# Fitting an antibody Fv to the helices of SepF

A phenylalanine stands out from a helix of SepF, a bacterial cell division protein, with a pair of glycines one turn away. Leucines, glutamates and arginines on the same helical surface make up much of the surrounding site.

The target sequence is: MSFSHSDGWHDVIVMTPQRFEEGLEAVLAVRDQRTVLLNLSRMDPDQAQRTADFVSGGVHALDGHQQRVGENVLLFAPASIRLDWLSRADQSPDPDTGHP

The starting antibody Fv is: VH: QVQLQQSGAEVKKPGSSVKVSCKASGGSFSRTIISWVRQAPGQGLEWMGGILPIDEITNYAQKFQGRVTITADESTSTAYMELSSLRSEDTAVYYCAQFDFKIQALAYWGKGTLVTVSS VL: SYVLTQPPSASGTPGQRVAISCSGSNSNLRGIDVHWYQQLPGAAPKLLIYSNNKRASGVPDRFSGSNSGTSASLAISRLQSEDEADYYCAAPGGEFMSVVFGGGTKVTVL

The predicted pose of the binder on its target:
């Protein structure tokens, strides 16, 4: 499913890194205006945390967005992409519905 | 392997600025992190900030926020650190260091640039 | 405000074992990668140990590191006169790209 602001198609990259250095590619993908689903389940817990922290920091420096979507799964999106969660499926986006 | 060549020693007056260069060779400059670390005479190591050159993403230690600017030129593989509003306590050796993603540490260091701030 | 604390000095005679401690804020280094740097007089720091216990390339096996979860330690066995240097522990800081260094330990070879 597309995560677009009514732009139509948007690239979403699913990454399942095994090593910390692969986290750089996630940051660069967000810089290139792609949304990244980062699955850390194949990493040692300590390395997964370090990778999550690194990618989160890099994406934050790009003014991007992040959301935890599973125990070991994070979503990262560029600043230009609005994250809206379908936990309220069938709703139109409404800025007053529990968003800070 | 990775080598970091820093610019020469500088003597500066209080209130002025200094810009130290760090030229990298033997690696992938744009896809690494270059950090700046200073050491005042007889003191320990102090992280000042870093840059990821491919995006020019920077972060600075709070102590230096507003006075330090770190930049990079990918075409020359050179990082720069500029420190403004110099005071005598800024007298120090300034090192650049390169992060190694496999090691997850600052693995490669320049030889340092002595900056002396005196009237 | 994360702080790494080291003793200011340590000493030994040639052939002995010297250990240097590094403790984090609230005695907590759990899950933290601690690195160790050697700084010979007049020289830049050199990476010695990374990720708690891994030796950097070219580092003799008489250097070893550990992290108990409450403190980290650098040990120098078979101490030699050329080991006289300042030693710094380091860890990732809380901010992106940031590094926290310990205050340093001067090792003297008697």
């Amino acid at each position: 499913m597309s995560f677009s602001h009514s732009d139509g198609w948007h690239d979403v990259i699913v990454m399942t890194p095994q090593r910390f250095e692969e986290g750089l590619e996630a940051v660069l993908a967000v810089r290139d205006q792609r949304t990244v689903l980062l699955n850390l389940s194949r990493m040692d817990p300590d390395q997964a945390q370090r990778t999550a922290d690194f990618v989160s920091g890099g994406v934050h420096a790009l003014d991007g967005h992040q959301q935890r979507v599973g125990e070991n799964v994070l979503l990262f999106a560029p600043a230009s992409i609005r994250l809206d969660w379908l936990s309220r499926a069938d709703q139109s986006p409404d800025p007053d519905t529990g968003h800070p | 392997q990775v080598q970091l060549q820093q610019s020469g020693a500088e003597v500066k007056k209080p209130g002025s600025s200094v810009k130290v260069s760090c030229k990298a060779s033997g690696g992938s400059f744009s896809r690494t992190i270059i950090s700046w670390v200073r050491q005042a005479p007889g003191q320990g190591l102090e992280w000042m900030g870093g840059i990821l050159p491919i995006d020019e993403i920077t972060n600075y230690a709070q102590k230096f926020q507003g006075r330090v600017t770190i930049t990079a030129d990918e075409s020359t593989s050179t990082a720069y650190m500029e420190l403004s509003s110099l005071r005598s306590e800024d007298t120090a050796v300034y090192y650049c260091a390169q992060f190694d993603f496999k090691i997850q540490a600052l693995a490669y260091w320049g030889k340092g640039t002595l900056v002396t701030v005196s009237s | 405000s994360y702080v790494l604390t080291q003793p200011p000095s340590a000493s030994g005679t040639p052939g002995q074992r010297v250990a240097i401690s590094c403790s984090g804020s609230n005695s907590n280094l759990r899950g933290i990668d601690v690195h160790w740097y050697q700084q010979l007089p007049g020289a830049a720091p050199k990476l010695l140990i990374y990720s708690n216990n891994k030796r950097a390339s070219g580092v003799p096996d008489r250097f070893s590191g550990s992290n108990s979860g409450t403190s980290a330690s650098l040990a120098i066995s078979r101490l030699q006169s050329e080991d006289e240097a300042d030693y710094y522990c380091a860890a990732p800081g809380g901010e992106f790209m940031s590094v926290v260094f310990g205050g340093g330990t001067k090792v003297t070879v008697l």

All structures and outcomes here are computed predictions, and none has been checked by experiment. Binder residues are marked HC (heavy chain) or LC (light chain), and unmarked residues belong to the target. Numbering runs sequentially along each chain rather than following an antibody scheme.

In the starting model, that phenylalanine, Phe54, meets HC Ile33, HC Phe101 and LC Phe96, while Phe20 meets HC Phe99, HC Phe101 and HC Gln104. Salt bridges join HC Arg31 to Glu25, HC Asp55 to Arg31, and LC Asp33 to Arg50. Each candidate is made from, and compared with, the parent: the best design so far.

## 1. HC Ile33Leu/LC Phe96Gly

What happens when CDR-H1 and CDR-L3 change together? HC Ile33Leu/LC Phe96Gly reduces predicted binding, and the parent stays.

In the parent, both residues rest against Phe54, and LC Phe96 also covers Gly57 and Gly58. Glycines leave a flat patch on a helix that suits an aromatic ring, so removing the ring plausibly costs packing. However, the candidate has no reliable pose, and the two swaps cannot be judged separately.

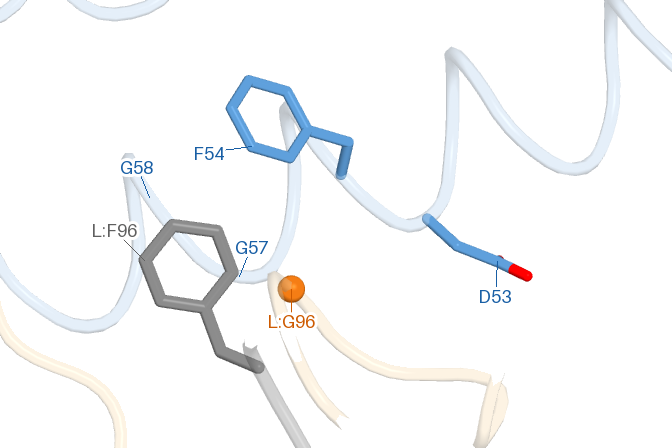
LC Phe96Gly is shown near Asp53, Phe54, Gly57 and Gly58, with the old side chain in gray, the new residue in orange and target residues in blue. In every panel, a dashed line is a polar contact in that particular model; a bond that most other predictions lack is treated as absent in the text.

## 2. LC Val99Arg

How does an arginine fare at this CDR-L3 position? With LC Val99Arg, predicted affinity decreases sharply.

The valine has no consistent contact with SepF, and the candidate cannot be placed with confidence, so contacts do not explain the loss. A long, charged side chain may disturb the loop that carries LC Phe96. The swap is dropped.

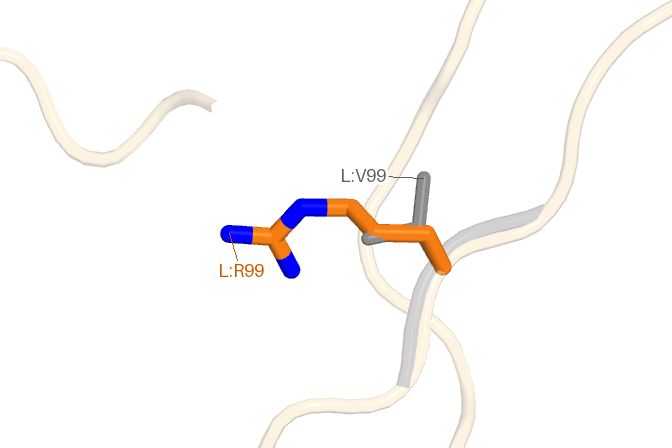
LC Val99Arg is laid onto the parent's pose, with no target residue close enough to draw.

## 3. HC Ile33Val

What does removing one carbon from this CDR-H1 side chain do? HC Ile33Val reduces predicted binding and is set aside.

The isoleucine reaches Phe54, and the shorter valine may fit the ring less well. With no dependable pose for the candidate, that remains an inference. This time, though, the loss belongs to HC position 33 alone.

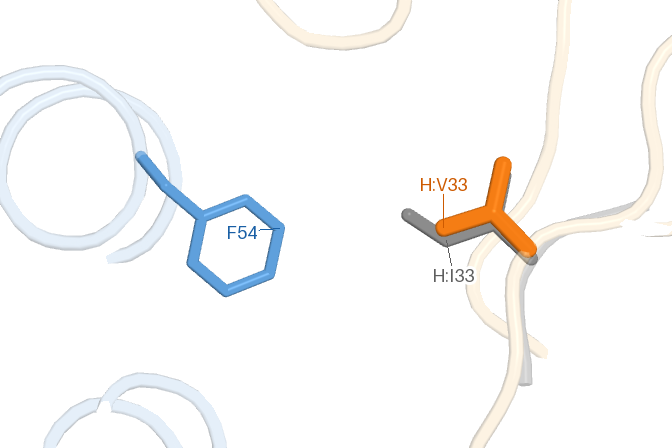
HC Ile33Val is shown beside Phe54.

## 4. LC Ile32Val

What does the same trim do in CDR-L1? LC Ile32Val leaves predicted binding essentially unchanged.

Isoleucine and valine both merely graze Arg50, so the missing carbon probably contributes little to the interface. The parent is retained.

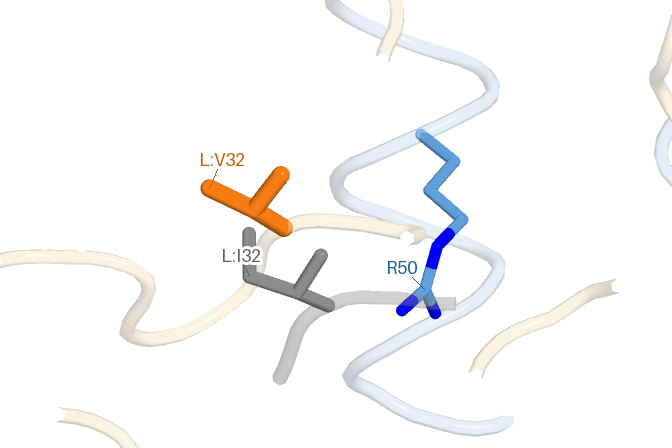
LC Ile32Val is shown beside Arg50.

## 5. HC Ile54Val

How does valine compare with isoleucine in CDR-H2? After HC Ile54Val, predicted affinity is about the same, and the parent stands.

The isoleucine lies against Leu28, and its backbone hydrogen-bonds to Arg31. The valine only brushes these residues. Since the thinner contact brings no clear penalty, this position seems to tolerate a smaller aliphatic group.

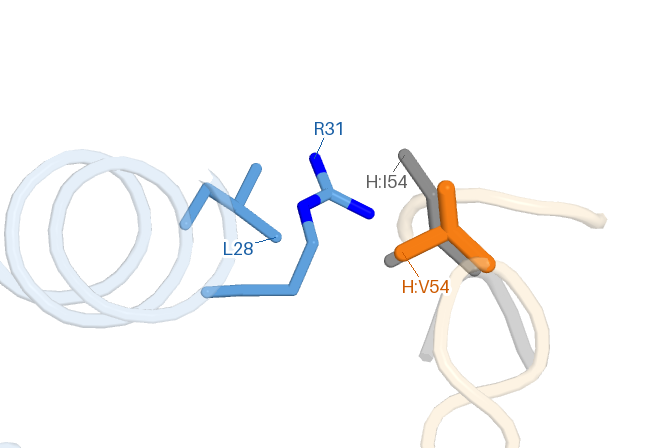
HC Ile54Val is shown with Leu28 and Arg31.

## 6. HC Lys102Leu

What follows from exchanging a CDR-H3 charge for a hydrophobic group? Predicted binding is greatly reduced by HC Lys102Leu.

The lysine makes only glancing contact with Glu21, and the candidate has no trustworthy pose. So light a contact hardly explains the size of the loss. The positive charge may complement the acidic surface nearby, or the lysine may help the loop keep its shape. It stays in place.

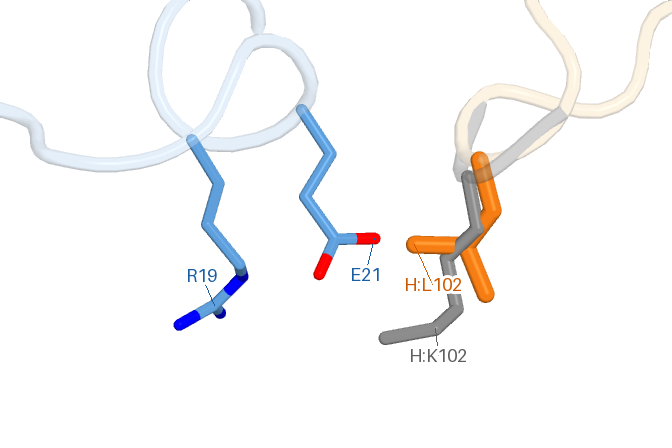
HC Lys102Leu is shown with Arg19 and Glu21.

## 7. HC Glu56Asp/LC Glu95Lys

What comes of shortening an acid in CDR-H2 while reversing a charge in CDR-L3? HC Glu56Asp/LC Glu95Lys improves predicted binding, and this candidate becomes the parent.

Neither position holds a stable contact with the target, before or after. The Fv's more positive net charge or a shift in loop shape could contribute, but the contacts offer no explanation, and neither swap can take the credit alone.

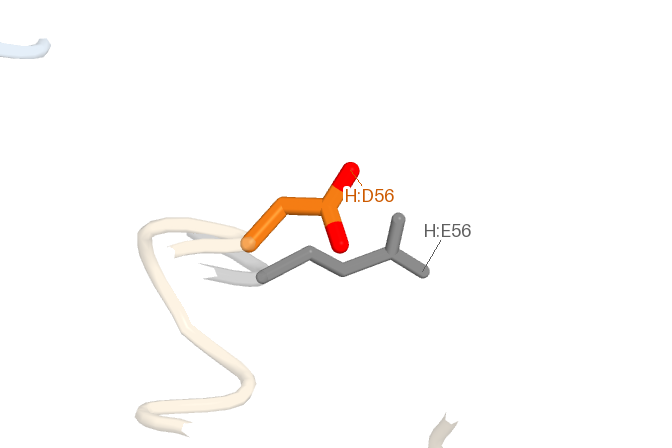
HC Glu56Asp is shown, with no target residue near enough to draw.

## 8. HC Phe99Ile

How does a branched aliphatic residue compare with this CDR-H3 ring? HC Phe99Ile causes a large decrease in predicted affinity and is not kept.

The parent's phenylalanine sits against Phe20, while the candidate yields no convincing pose. Isoleucine is also hydrophobic, but it lacks the ring's reach and flat face. The ring may matter for meeting Phe20, for supporting its own loop, or both.

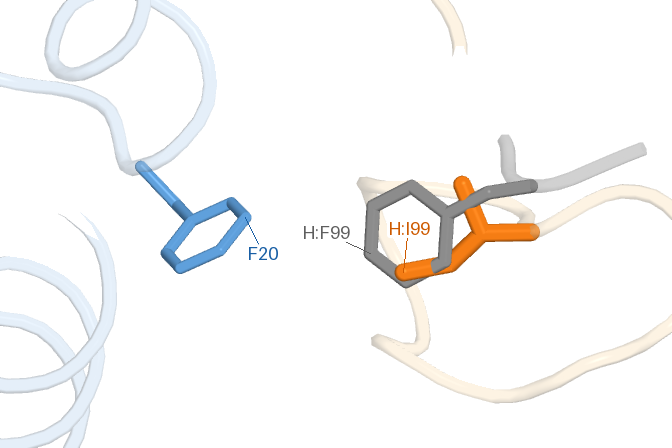
HC Phe99Ile is shown beside Phe20.

## 9. HC Asp55Glu

What happens when this CDR-H2 acid grows by one carbon? With HC Asp55Glu, predicted binding is strongly reduced, so the parent remains.

The aspartate lies against Arg31 and forms a salt bridge with it. The candidate adopts a different pose, in which the glutamate instead touches and hydrogen-bonds to Asn39. The longer acid apparently suits the original site poorly, even though its charge is the same.

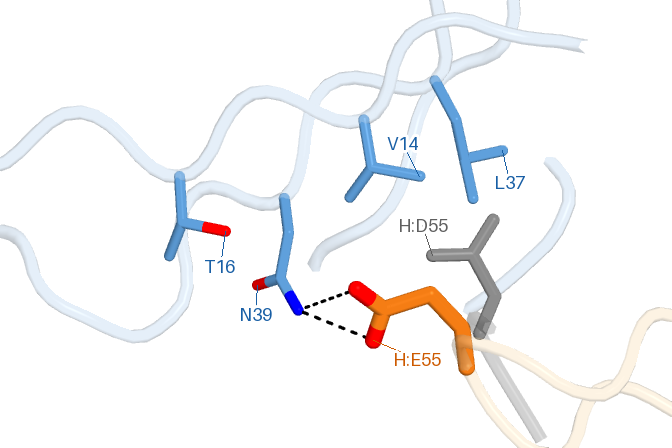
HC Asp55Glu is shown with Val14, Thr16, Leu37 and Asn39, with the parent laid onto the candidate's pose.

## 10. HC Asp55Leu

And what if that acid becomes a hydrocarbon of similar shape? HC Asp55Leu greatly increases predicted affinity, making this candidate the parent.

The salt bridge disappears, but leucine keeps contact with Arg31 and also nestles against Val27 and Leu28. HC Leu52 loosens its hold on Leu24. The likely lesson is that this spot is mainly nonpolar. A carboxylate gives up water to sit there, which a salt bridge may not repay, whereas leucine suits both the aliphatic residues and the hydrocarbon stem of the arginine.

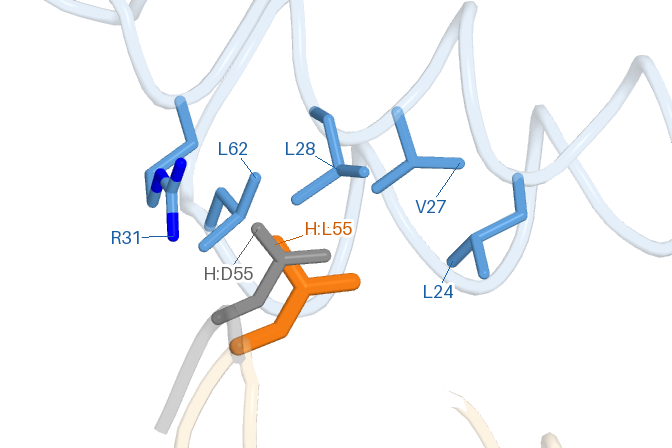
HC Asp55Leu is shown with Leu24, Val27, Leu28, Arg31 and Leu62.

## 11. HC Ile57Thr/LC Asp33Ala

What is the effect of smaller residues in both CDR-H2 and CDR-L1? Predicted binding is roughly unchanged by HC Ile57Thr/LC Asp33Ala, and neither swap is carried forward.

HC Ile57 lies against Ala61 and Leu62, whereas threonine only skims Ala61. At LC position 33, alanine preserves the contact with Arg50 without a charge. Both positions appear tolerant, although opposing effects could be cancelling.

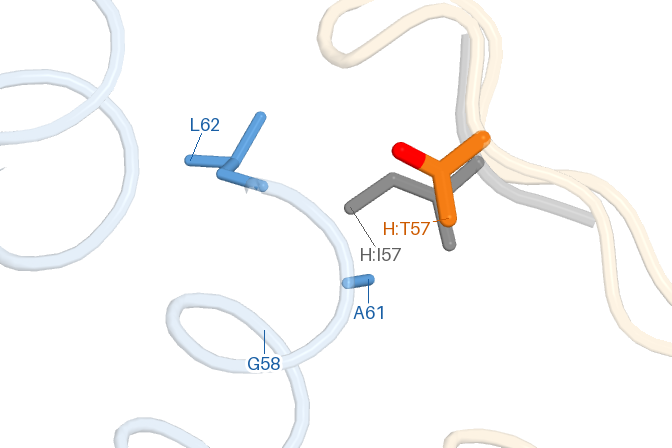
HC Ile57Thr is shown with Gly58, Ala61 and Leu62.

## 12. HC Leu55His

How does a polar ring fare at this CDR-H2 position? Predicted affinity decreases steeply with HC Leu55His, and leucine stays.

Histidine keeps the contact with Arg31 but gives up Val27 and Leu28. Elsewhere, HC Ile33 gains contact with Phe54 and HC Leu52 with Leu24, while HC Arg31 loses Leu24 and HC Ile57 loses Ala61. A flat, polar ring seems a poor match for the aliphatic patch, and the rearrangement does not compensate.

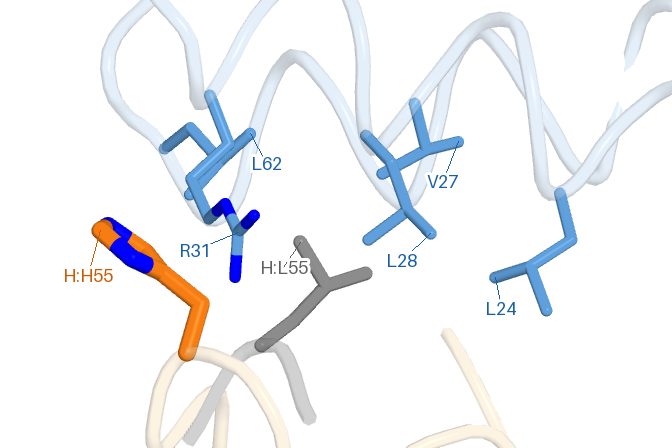
HC Leu55His is shown with Leu24, Val27, Leu28, Arg31 and Leu62.

## 13. LC Asp33Ser

What does a small, neutral hydroxyl group do here in CDR-L1? LC Asp33Ser leaves predicted affinity about level, so the parent is kept.

The aspartate rests against Arg50, while serine makes only faint contact. Meanwhile, HC Gln104 gains hydrogen bonding to Arg50, including through the backbone, which may offset the loss. Together with the alanine candidate, this suggests that the acid is dispensable.

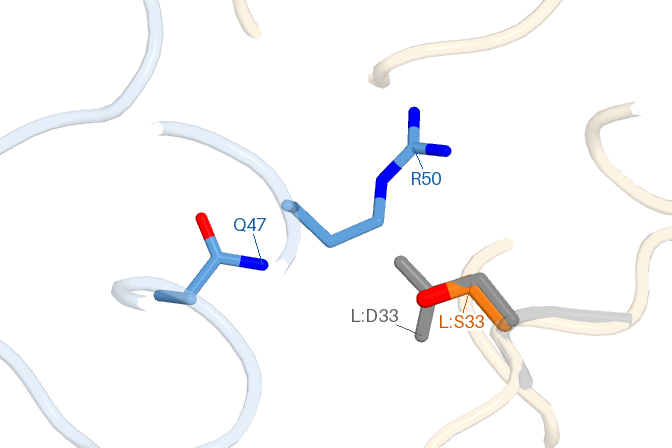
LC Asp33Ser is shown with Gln47 and Arg50.

## 14. HC Leu55Phe

What about a larger, nonpolar ring in CDR-H2? HC Leu55Phe reduces predicted binding by a wide margin and is discarded.

Phenylalanine keeps leucine's contacts with Val27, Leu28 and Arg31 and extends to Leu24 and Leu62, but HC Phe101 loses Leu24. The ring may crowd the site and disturb neighboring packing. Touching more of the target need not mean fitting it better.

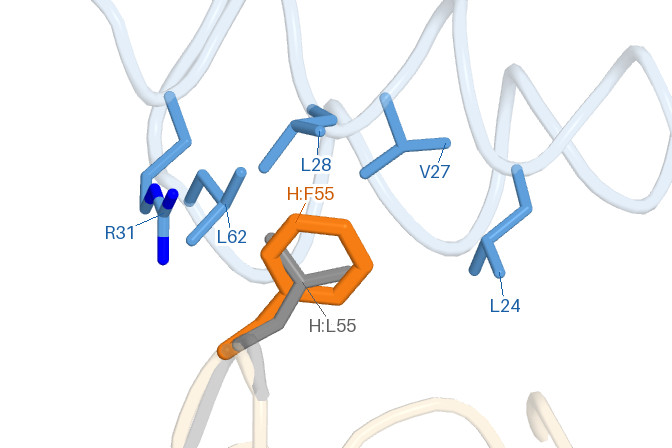
HC Leu55Phe is shown with Leu24, Val27, Leu28, Arg31 and Leu62.

## 15. HC Phe101Leu

How does leucine compare with this CDR-H3 phenylalanine? HC Phe101Leu makes no clear difference to predicted binding, and the parent stays.

The ring spans Phe20, Glu21, Leu24 and Phe54, and leucine retains all but Phe20. HC Phe99 also loses Phe20, while HC Lys102 settles against Glu21. An aliphatic group apparently does enough here. The result also hints that the penalty for HC Phe99Ile involves more than a lost contact with Phe20.

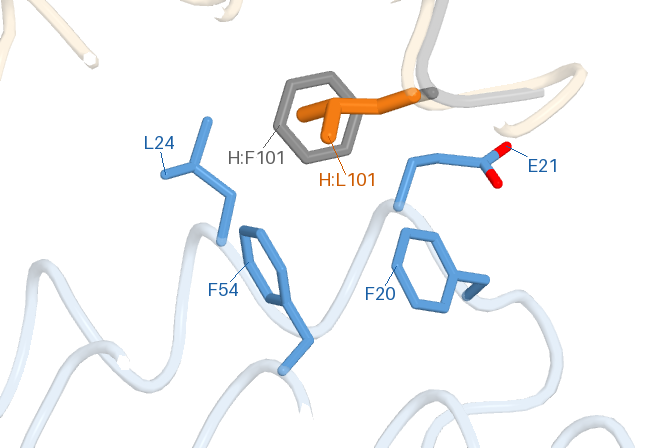
HC Phe101Leu is shown with Phe20, Glu21, Leu24 and Phe54.

## 16. HC Leu52Ile

What does moving a side chain's branch point do in CDR-H2? With HC Leu52Ile, predicted affinity increases, and the candidate replaces the parent.

The leucine only grazes Leu24 and Phe54. Isoleucine sits firmly against Phe54, and HC Ile57 gains contact with Gly58. The two isomers have the same size and similar hydrophobicity, so the gain probably comes from shape.

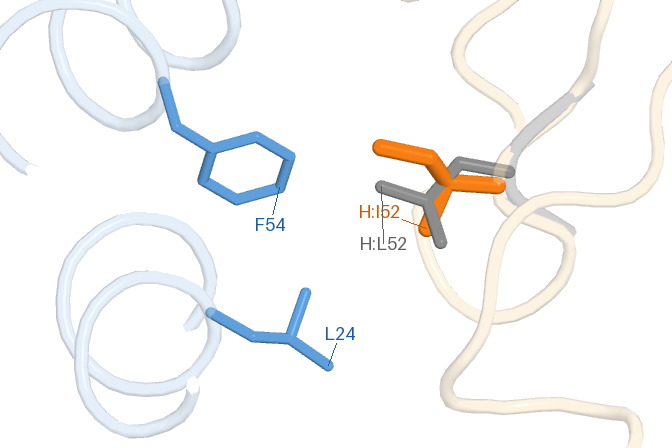
HC Leu52Ile is shown with Leu24 and Phe54.

## The resulting design

The best design carries HC Leu52Ile/Asp55Leu/Glu56Asp and LC Glu95Lys. Its predicted binding is greatly improved over the start, and its interface is modelled with confidence.

Its sequence is: VH: QVQLQQSGAEVKKPGSSVKVSCKASGGSFSRTIISWVRQAPGQGLEWMGGIIPILDITNYAQKFQGRVTITADESTSTAYMELSSLRSEDTAVYYCAQFDFKIQALAYWGKGTLVTVSS VL: SYVLTQPPSASGTPGQRVAISCSGSNSNLRGIDVHWYQQLPGAAPKLLIYSNNKRASGVPDRFSGSNSGTSASLAISRLQSEDEADYYCAAPGGKFMSVVFGGGTKVTVL

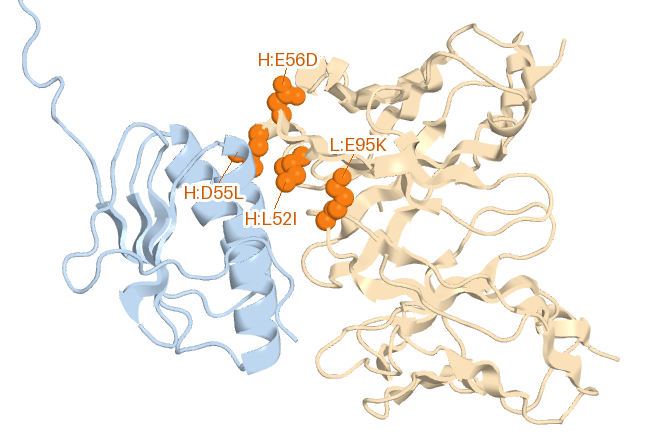
The final complex is shown with the target in pale blue, the binder in pale orange and the side chains that differ from the start as orange spheres.

## What this target wants

The predictions favor closely fitted hydrophobic side chains. The clearest preference is for leucine at HC position 55, against Val27, Leu28 and Arg31, where both acids and both rings tried do far worse. Around Phe54, they favor isoleucine at HC position 52 and, over valine, at HC position 33. LC Phe96 covers Phe54, Gly57 and Gly58 and seems worth keeping, though it is never changed alone. In CDR-H3, they favor the ring of HC Phe99, while HC position 101 accepts phenylalanine or leucine.

Polar contacts complete the modelled interface: HC Arg31 with Glu25, HC Gln104 with Gln47, the HC Ile54 backbone with Arg31, and both LC Asp33 and the LC Gly31 backbone with Arg50. LC positions 32 and 33 and HC position 54 tolerate smaller residues, as HC position 57 may.

Residues with little or no contact also matter. The predictions favor HC Asp56 and LC Lys95 as a pair, and they argue against leucine in place of HC Lys102 or arginine in place of LC Val99.